Client: The target is holo-[acyl-carrier-protein] synthase from Anaerolineae, possibly one domain of it: MVLGVGIDIVEIKEIADSIQNEAFLRRVFTHAELKAVERYRNKAEHLAGKFAAKEAFMKAIGAGIQQEVWFTQIEVLSDESGKPHIHASGEAEKRMKETNAAQIHVSISHAGDVAVAVVILDR

The starting nanobody, numbered sequentially along its chain, is: QVQLVESGGGSVQAGGSLRLSCAASGRTSRIKAMAWFRQAPGKERENVAVINLEDGSTYYAESVKGRFTISRDNAKNTVYLQMNSLKPEDTAVYYCAAGFSGIVGFGFEDLFGYWGQGTQVTVSS

A model of the two together, with the target as the first chain:
């Protein structure tokens, strides 16, 4: 049973510009996420995908404009096959559990100048 | 590329009202939020109000809650800041900003990639 759906589109250039700011990097991405992209030449593309996934997750749990749910509480890492997974912590985890979701599904794609992510919360 | 043009600033006596406008032009289809920030002399710039352009939700700084209202004209990519019951402490340069996050953006100006040049609001006692 689908309990929430979120989709987000972000321009890769917006992320490329924003990651020049150390405060942005540390407040939006976990240490593990930043380490996971170190091997890539196109770091902005990969981080844009993670950013879109975090935004999509927040939409799926129904989060509005506020400061309780935060980007680093939504960790987006890929397994060996390249499949992305979300691990929620803190307020993000609490809000997800309040939906009765047991499964988080995420898919990330890139096309031209944008990254897109969809998140589905499932029973 | 997005351009933001503020208007409506000026001088007013305490207790008065002003309405600021911000017109967005250019590649506006991916703007997810618009906001008003202000900077008083010698102070850091602060977020005053945010509107999520995707769902219309709003958020306000405690110092302006109940006195200021952010709104939009969806036909023209224009947002407004209605400022009522103005105080001398509201004197500042007011900046319009647009960003690529509609959900987590209040108080975090780094999520706003486009900024106007600012408009002066002066409230005399």
């Amino acid at each position: 049973m689908v309990l929430g759906v979120g989709i987000d589109i972000v321009e890769i250039k917006e992320i490329a510009d924003s990651i020049q700011n150390e405060a942005f990097l540390r407040r939006v991405f976990t240490h593990a996420e930043l380490k996971a992209v170190e091997r890539y030449r196109n770091k902005a593309e990969h981080l844009a995908g993670k950013f879109a996934a975090k935004e999509a997750f927040m939409k799926a749990i129904g989060a509005g404009i506020q400061q309780e749910v935060w980007f680093t509480q939504i960790e987006v890492l890929s397994d060996e096959s390249g499949k992305p997974h979300i691990h929620a912590s803190g307020e993000a985890e609490k809000r997800m559990k309040e939906t009765n979701a047991a499964q988080i599904h995420v898919s990330i794609s890139h096309a031209g100048d944008v990254a897109v992510a969809v998140v589905i919360l499932d029973r | 590329q997005v351009q933001l043009v503020e208007s409506g600033g000026g001088s007013v006596q305490a207790g008065g009202s002003l309405r600021l406008s911000c017109a967005a032009s250019g590649r506006t289809s991916r703007i997810k939020a618009m906001a008003w920030f202000r900077q008083a002399p010698g102070k850091e710039r602060e977020n005053v109000a945010v509107i999520n352009l995707e769902d219309g939700s709003t958020y306000y700084a405690e110092s302006v809650k109940g006195r200021f209202t952010i709104s939009r004209d969806n036909a023209k990519n224009t947002v407004y800041l209605q400022m009522n019951s103005l105080k001398p402490e509201d004197t500042a340069v007011y900046y319009c900003a647009a960003g690529f996050s509609g959900i987590v953006g209040f108080g975090f100006e780094d999520l706003f990639g486009y900024w106007g040049q600012g408009t002066q609001v002066t409230v005399s006692s």

Where does it sit?

Consultant: Mostly on helices bearing the target's nonpolar F24, F51, M58 and I65 and charged E14, R27, E55 and K59. CDR1 reaches a strand carrying target D8 and E11, CDR2 meets target K59 and I65, and CDR3 covers the rest. All structures and outcomes here are computed, not measured. Each design is compared with the incumbent, the best so far.

Client: What do I103F and G105R do in CDR3?

Consultant: Predicted binding is about unchanged, so neither is kept. F103 adds target E55 and G64 to isoleucine's contacts, and R105 forms a salt bridge with target E68. However, binder V104 loses target W70 and F71, perhaps cancelling the benefit.

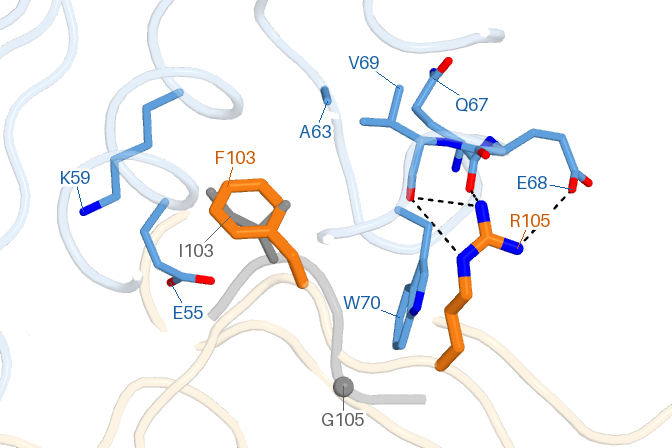
I103F and G105R near target E55, K59 and E68, with old side chains gray, new ones orange and target residues blue. Throughout, dashed lines are the polar contacts of just the one model drawn; a bond that most other predictions lack is treated as absent in the text.

Client: And F100R with D110Y, also in CDR3?

Consultant: They are predicted to diminish binding. F100 lies against target E14, I15, F24 and F51, whereas arginine keeps only E14, through a salt bridge. Y110 trades a hydrogen bond to target N21 for contact with A23 and R27. The charge pair probably cannot replace a buried ring.

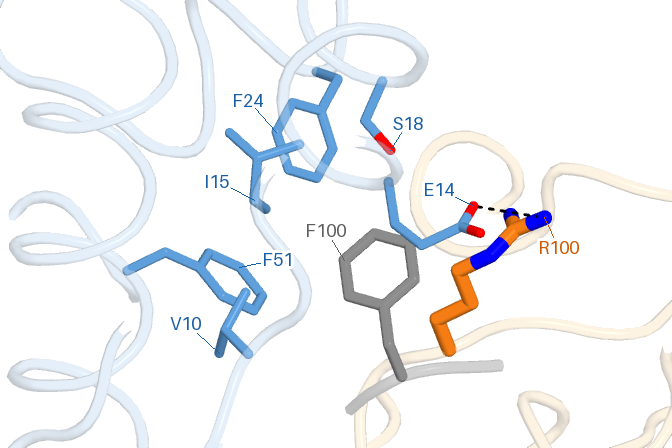
F100R amid target E14, I15, F24 and F51.

Client: What about S101A and F108W in that loop?

Consultant: A predicted gain, making this the incumbent. Alanine gives up serine's hydrogen bond to target E55 and touches F51, while the binder's G102 backbone picks up E55. The larger W108 retains target R27 and W70 and adds F71. Both plausibly improve nonpolar fit, though their contributions cannot be separated.

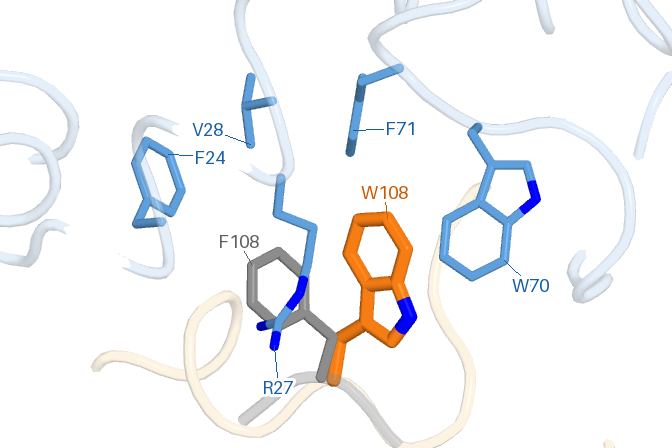
F108W beside target R27, W70 and F71.

Client: How do I51F and N52V fare in CDR2?

Consultant: The calculation strongly disfavors them. Position 51 loses its faint contact with target I65, position 52 still meets it, and binder Y59 loses target Q67. These small changes don't explain so large a drop.

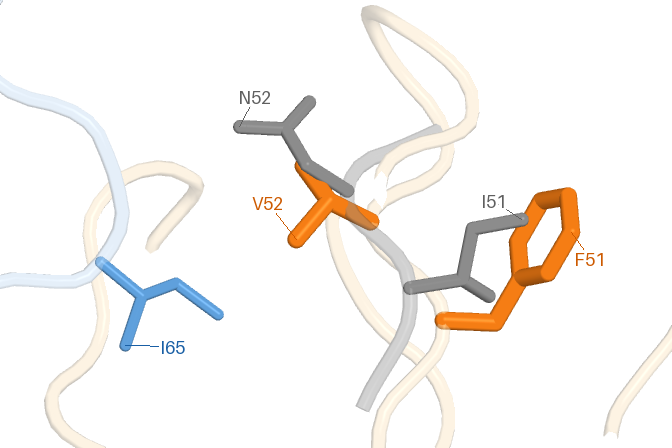
I51F and N52V near target I65.

Client: K32R in CDR1, with G102R in CDR3?

Consultant: They are expected to hurt. K32 pairs with target D8 and hydrogen-bonds to the I9 backbone; arginine, despite the same charge, loses both bonds. R102 keeps its backbone bond to target E55 but brings positive charge near K59, a likely repulsion.

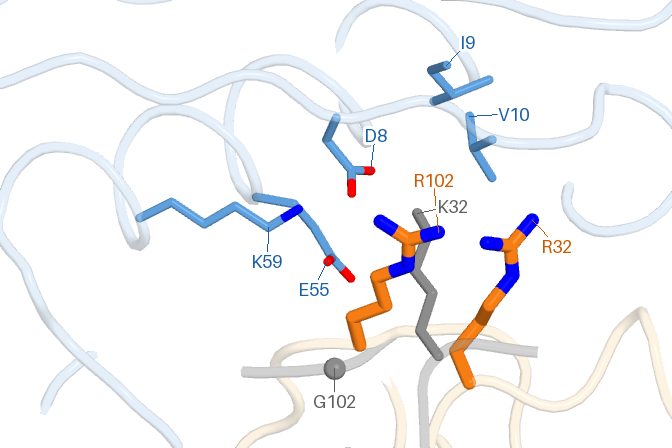
K32R and G102R near target D8, I9, E55 and K59.

Client: Suppose N52R and Y59W in CDR2 join A101S and I103V.

Consultant: That design is predicted to bind worse. R52 and W59 still touch target I65, but W59 lacks tyrosine's hydrogen bond to Q67. S101 exchanges target F51 for its earlier bond to E55, and V103 exchanges target E55 for F71. Any of these could be responsible.

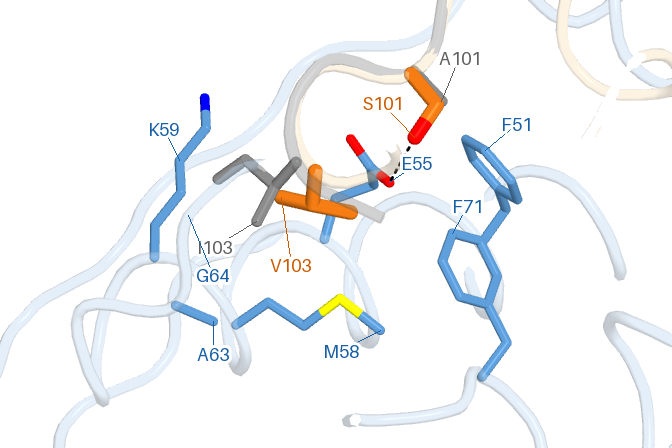
A101S and I103V near target F51, E55, M58 and F71.

Client: What of V50I in CDR2, with F100Y?

Consultant: A predicted loss. I50 meets target I65 as valine does. F100 now nestles among target V10, E14, I15, S18, F24 and F51, but tyrosine retains only E14. Its hydroxyl may fit poorly in that largely nonpolar pocket.

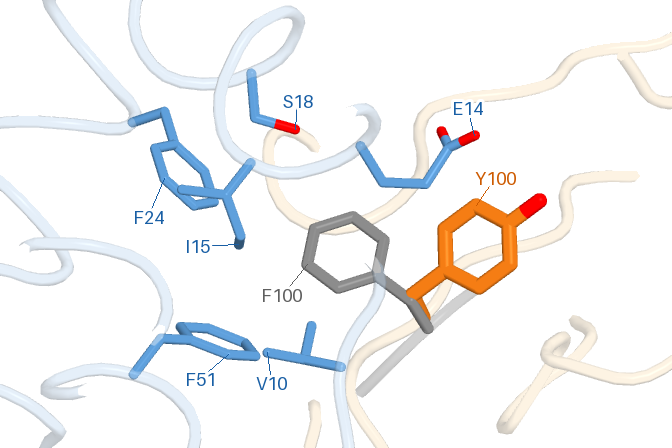
F100Y among target V10, E14, I15, F24 and F51.

Client: And G102S with L111G in CDR3?

Consultant: They are predicted to diminish binding sharply. Serine adds a side-chain hydrogen bond to target E55, but glycine abandons leucine's contacts with target F24 and F71. Uncovering those rings is the likelier cost, though position 102 may also need glycine's flexibility.

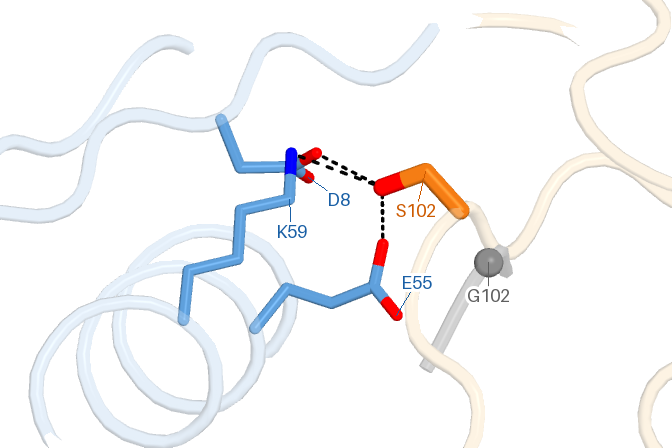
G102S near target D8, E55 and K59.

Client: What happens with E54Y in CDR2 and V104Y in CDR3?

Consultant: The calculation disfavors the pair. Y54 removes a like charge near target D8 but turns the salt bridge with K59 into simple contact. Where V104 only grazes target Q66, tyrosine reaches M58, A63 and G64. Binder I103 loses target M58, suggesting the neighbors compete for space.

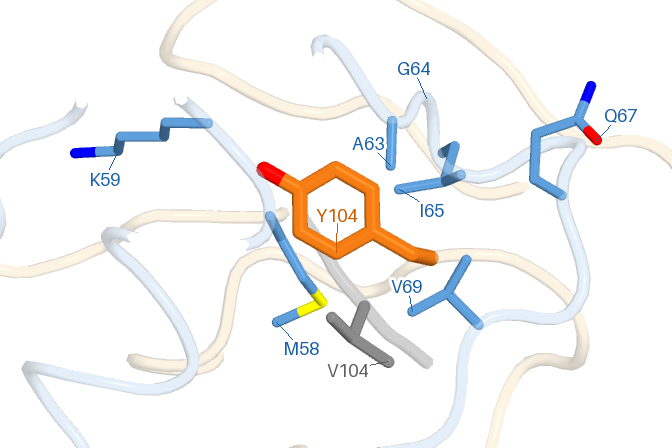
V104Y near target M58, A63 and G64.

Client: How about K32L, E54G, Y59F and F100Y, across all three loops?

Consultant: A large predicted loss. The model cannot place this nanobody reliably, so its contacts are unknown. The mutations remove side chains that pair with target D8 and K59 and the hydroxyl of the tyrosine bonded to Q67, which may together leave too few anchors.

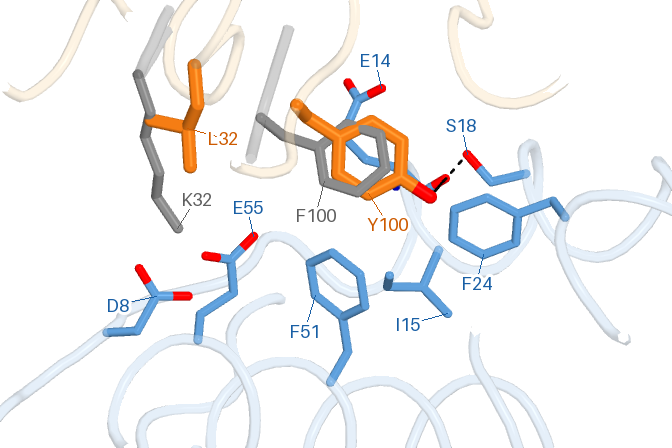
K32L and F100Y with target D8, E14, F24 and F51.

Client: L111I and Y114L in CDR3?

Consultant: They are expected to hurt. Isoleucine preserves contact with target F24 and F71, while L114 loses tyrosine's hydrogen bond and contact with target E14. That points tentatively to position 114.

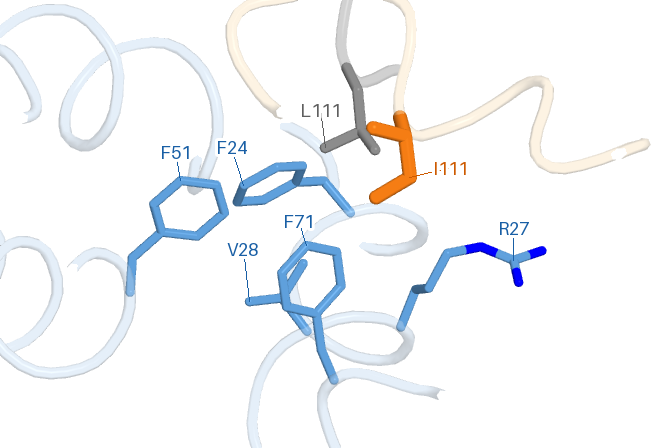
L111I beside target F24 and F71.

Client: What if I103F is paired with D110E?

Consultant: This is predicted to boost binding and becomes the incumbent. Beyond isoleucine's contacts with target E55 and M58, F103 covers K59, A63 and G64 and bonds to E55 through its backbone. The longer E110 keeps aspartate's salt bridge with target R27 and also lies along A23 and F24. I103F gives no net predicted gain alongside G105R, so its context may matter.

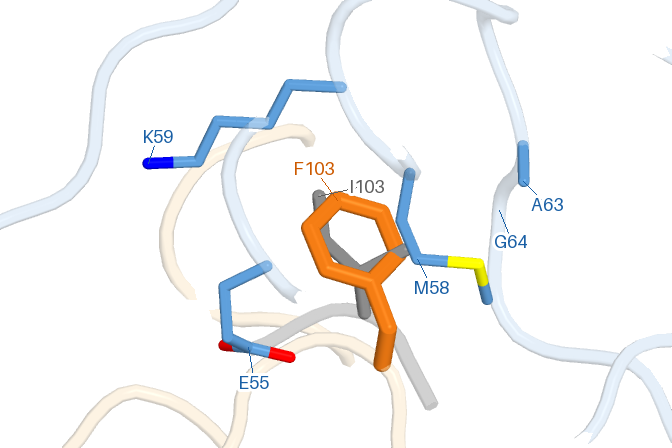
I103F against target E55, M58, K59 and A63.

Client: And A101F with L111I?

Consultant: That is predicted to bind far worse. Alanine touches just target F51; phenylalanine also takes E14, I15 and F24, while binder F100 loses target V10, I15 and S18. The two rings seem to compete for one pocket. I111 also loses target F71.

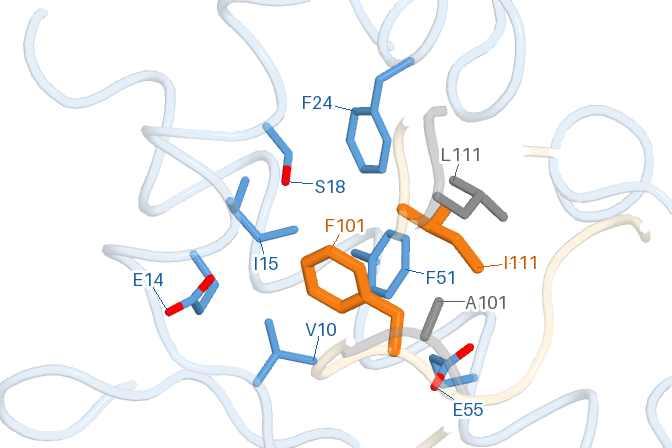
A101F and L111I near target I15, F24 and F51.

Client: What about A101Y with F106W, both in CDR3?

Consultant: The calculation heavily disfavors them. Y101 hydrogen-bonds to target S18 and the E14 backbone, yet binder F100 loses the same contacts as before, again suggesting crowding. W106 also drops phenylalanine's contact with target Q67 and its backbone bond to Q66.

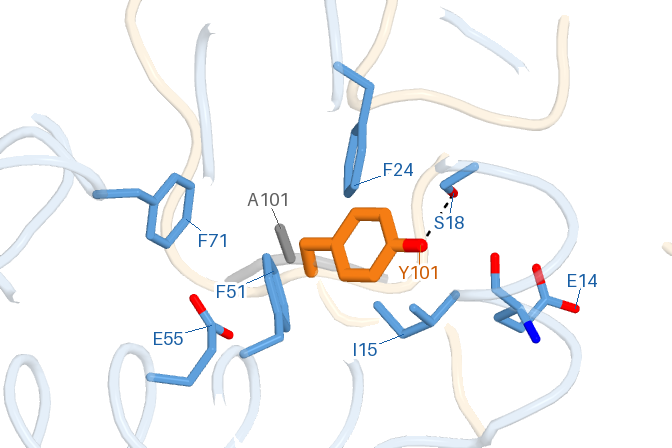
A101Y among target E14, I15, S18 and F51.

Client: Take V50N and Y59A in CDR2, with G99S and Y114W in CDR3.

Consultant: They are expected to help, and this becomes the incumbent. N50 only brushes target I65, and A59 keeps I65 but releases Q66 and Q67, while binder S57 gains target G64. Position 99 makes no steady contact either way. W114 rests against target E14 instead of hydrogen-bonding to it. Smaller bulk at 59 might let CDR2 settle differently, but the contacts don't clearly explain the gain.

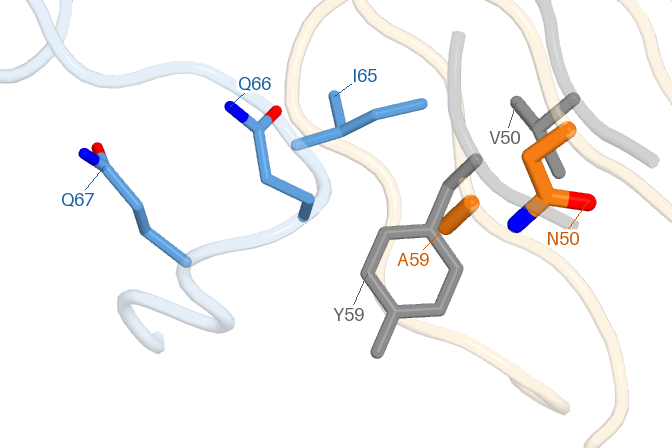
V50N and Y59A near target I65, Q66 and Q67.

Client: D55M and S57N in CDR2, plus E110P and L111I?

Consultant: A predicted loss. M55 gains target K59, and N57 bonds to the target backbone at A63 instead of I65. Proline forfeits the salt bridge with target R27, I111 loses R27 too, and binder W108 leaves target W70 and F71. Loosening this cluster may be the main cost.

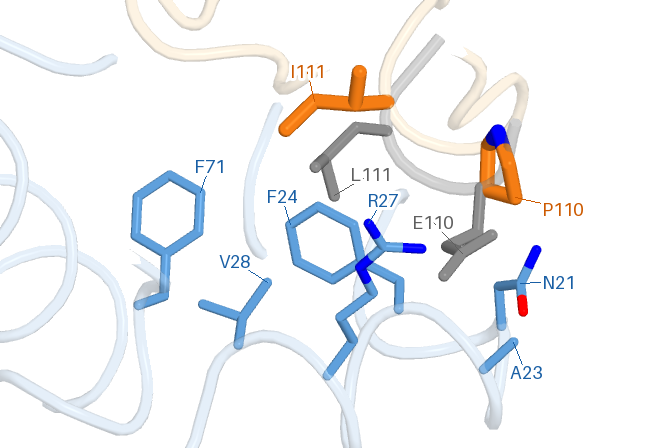
E110P and L111I near target F24, R27 and F71.

Client: How do E54V, F103P, G105S and F106W fare?

Consultant: They are predicted to diminish binding greatly. V54 cannot pair with target K59. Proline, lacking a backbone NH, loses the bond to target E55 and retains only M58. S105 gains a bond to the target V69 backbone and W106 skims I65, apparently too little compensation.

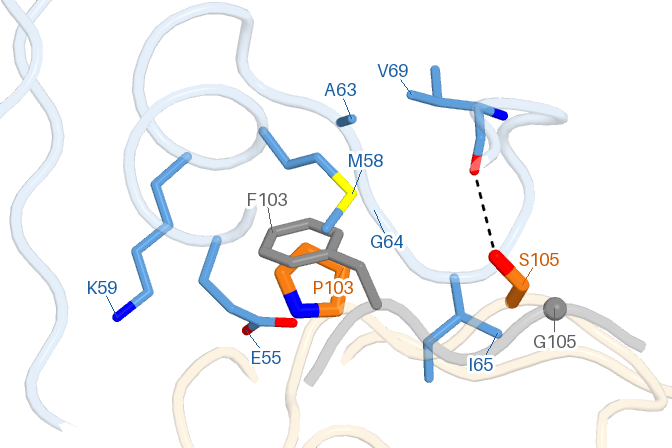
F103P and G105S near target E55, M58 and V69.

Client: Which design comes out best?

Consultant: The one carrying V50N, Y59A, G99S, S101A, I103F, F108W, D110E and Y114W. It is predicted to bind far better than the start, with a confidently modelled interface: QVQLVESGGGSVQAGGSLRLSCAASGRTSRIKAMAWFRQAPGKERENVANINLEDGSTAYAESVKGRFTISRDNAKNTVYLQMNSLKPEDTAVYYCAASFAGFVGFGWEELFGWWGQGTQVTVSS

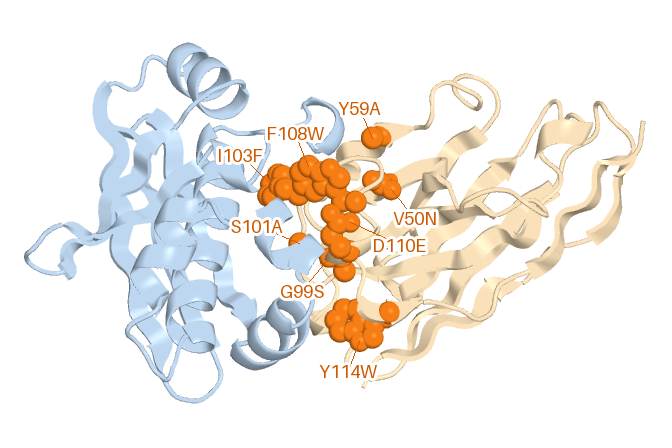
The whole final complex, target pale blue and binder pale orange, with side chains that differ from the start as orange spheres.

Client: So what does this target want from a binder?

Consultant: The predictions favor a largely nonpolar CDR3: F100 in the pocket by target I15, F24 and F51, small A101 and G102 beside it, F103 over target M58, W108 and L111 against target F71, and an aromatic at 114 by target E14. Around it, they favor binder K32, E54 and E110 pairing with target D8, K59 and R27, respectively. Binder R27 and R30 pair with target E11 but are never varied, and position 59 can be small.

They disfavor designs with arginine or tyrosine at 100, a ring at 101, arginine at 102, proline at 103 or 110, or glycine at 111. Because the mutations come in groups, these preferences are inferences, but extra contacts repeatedly fail to pay when they displace an existing anchor.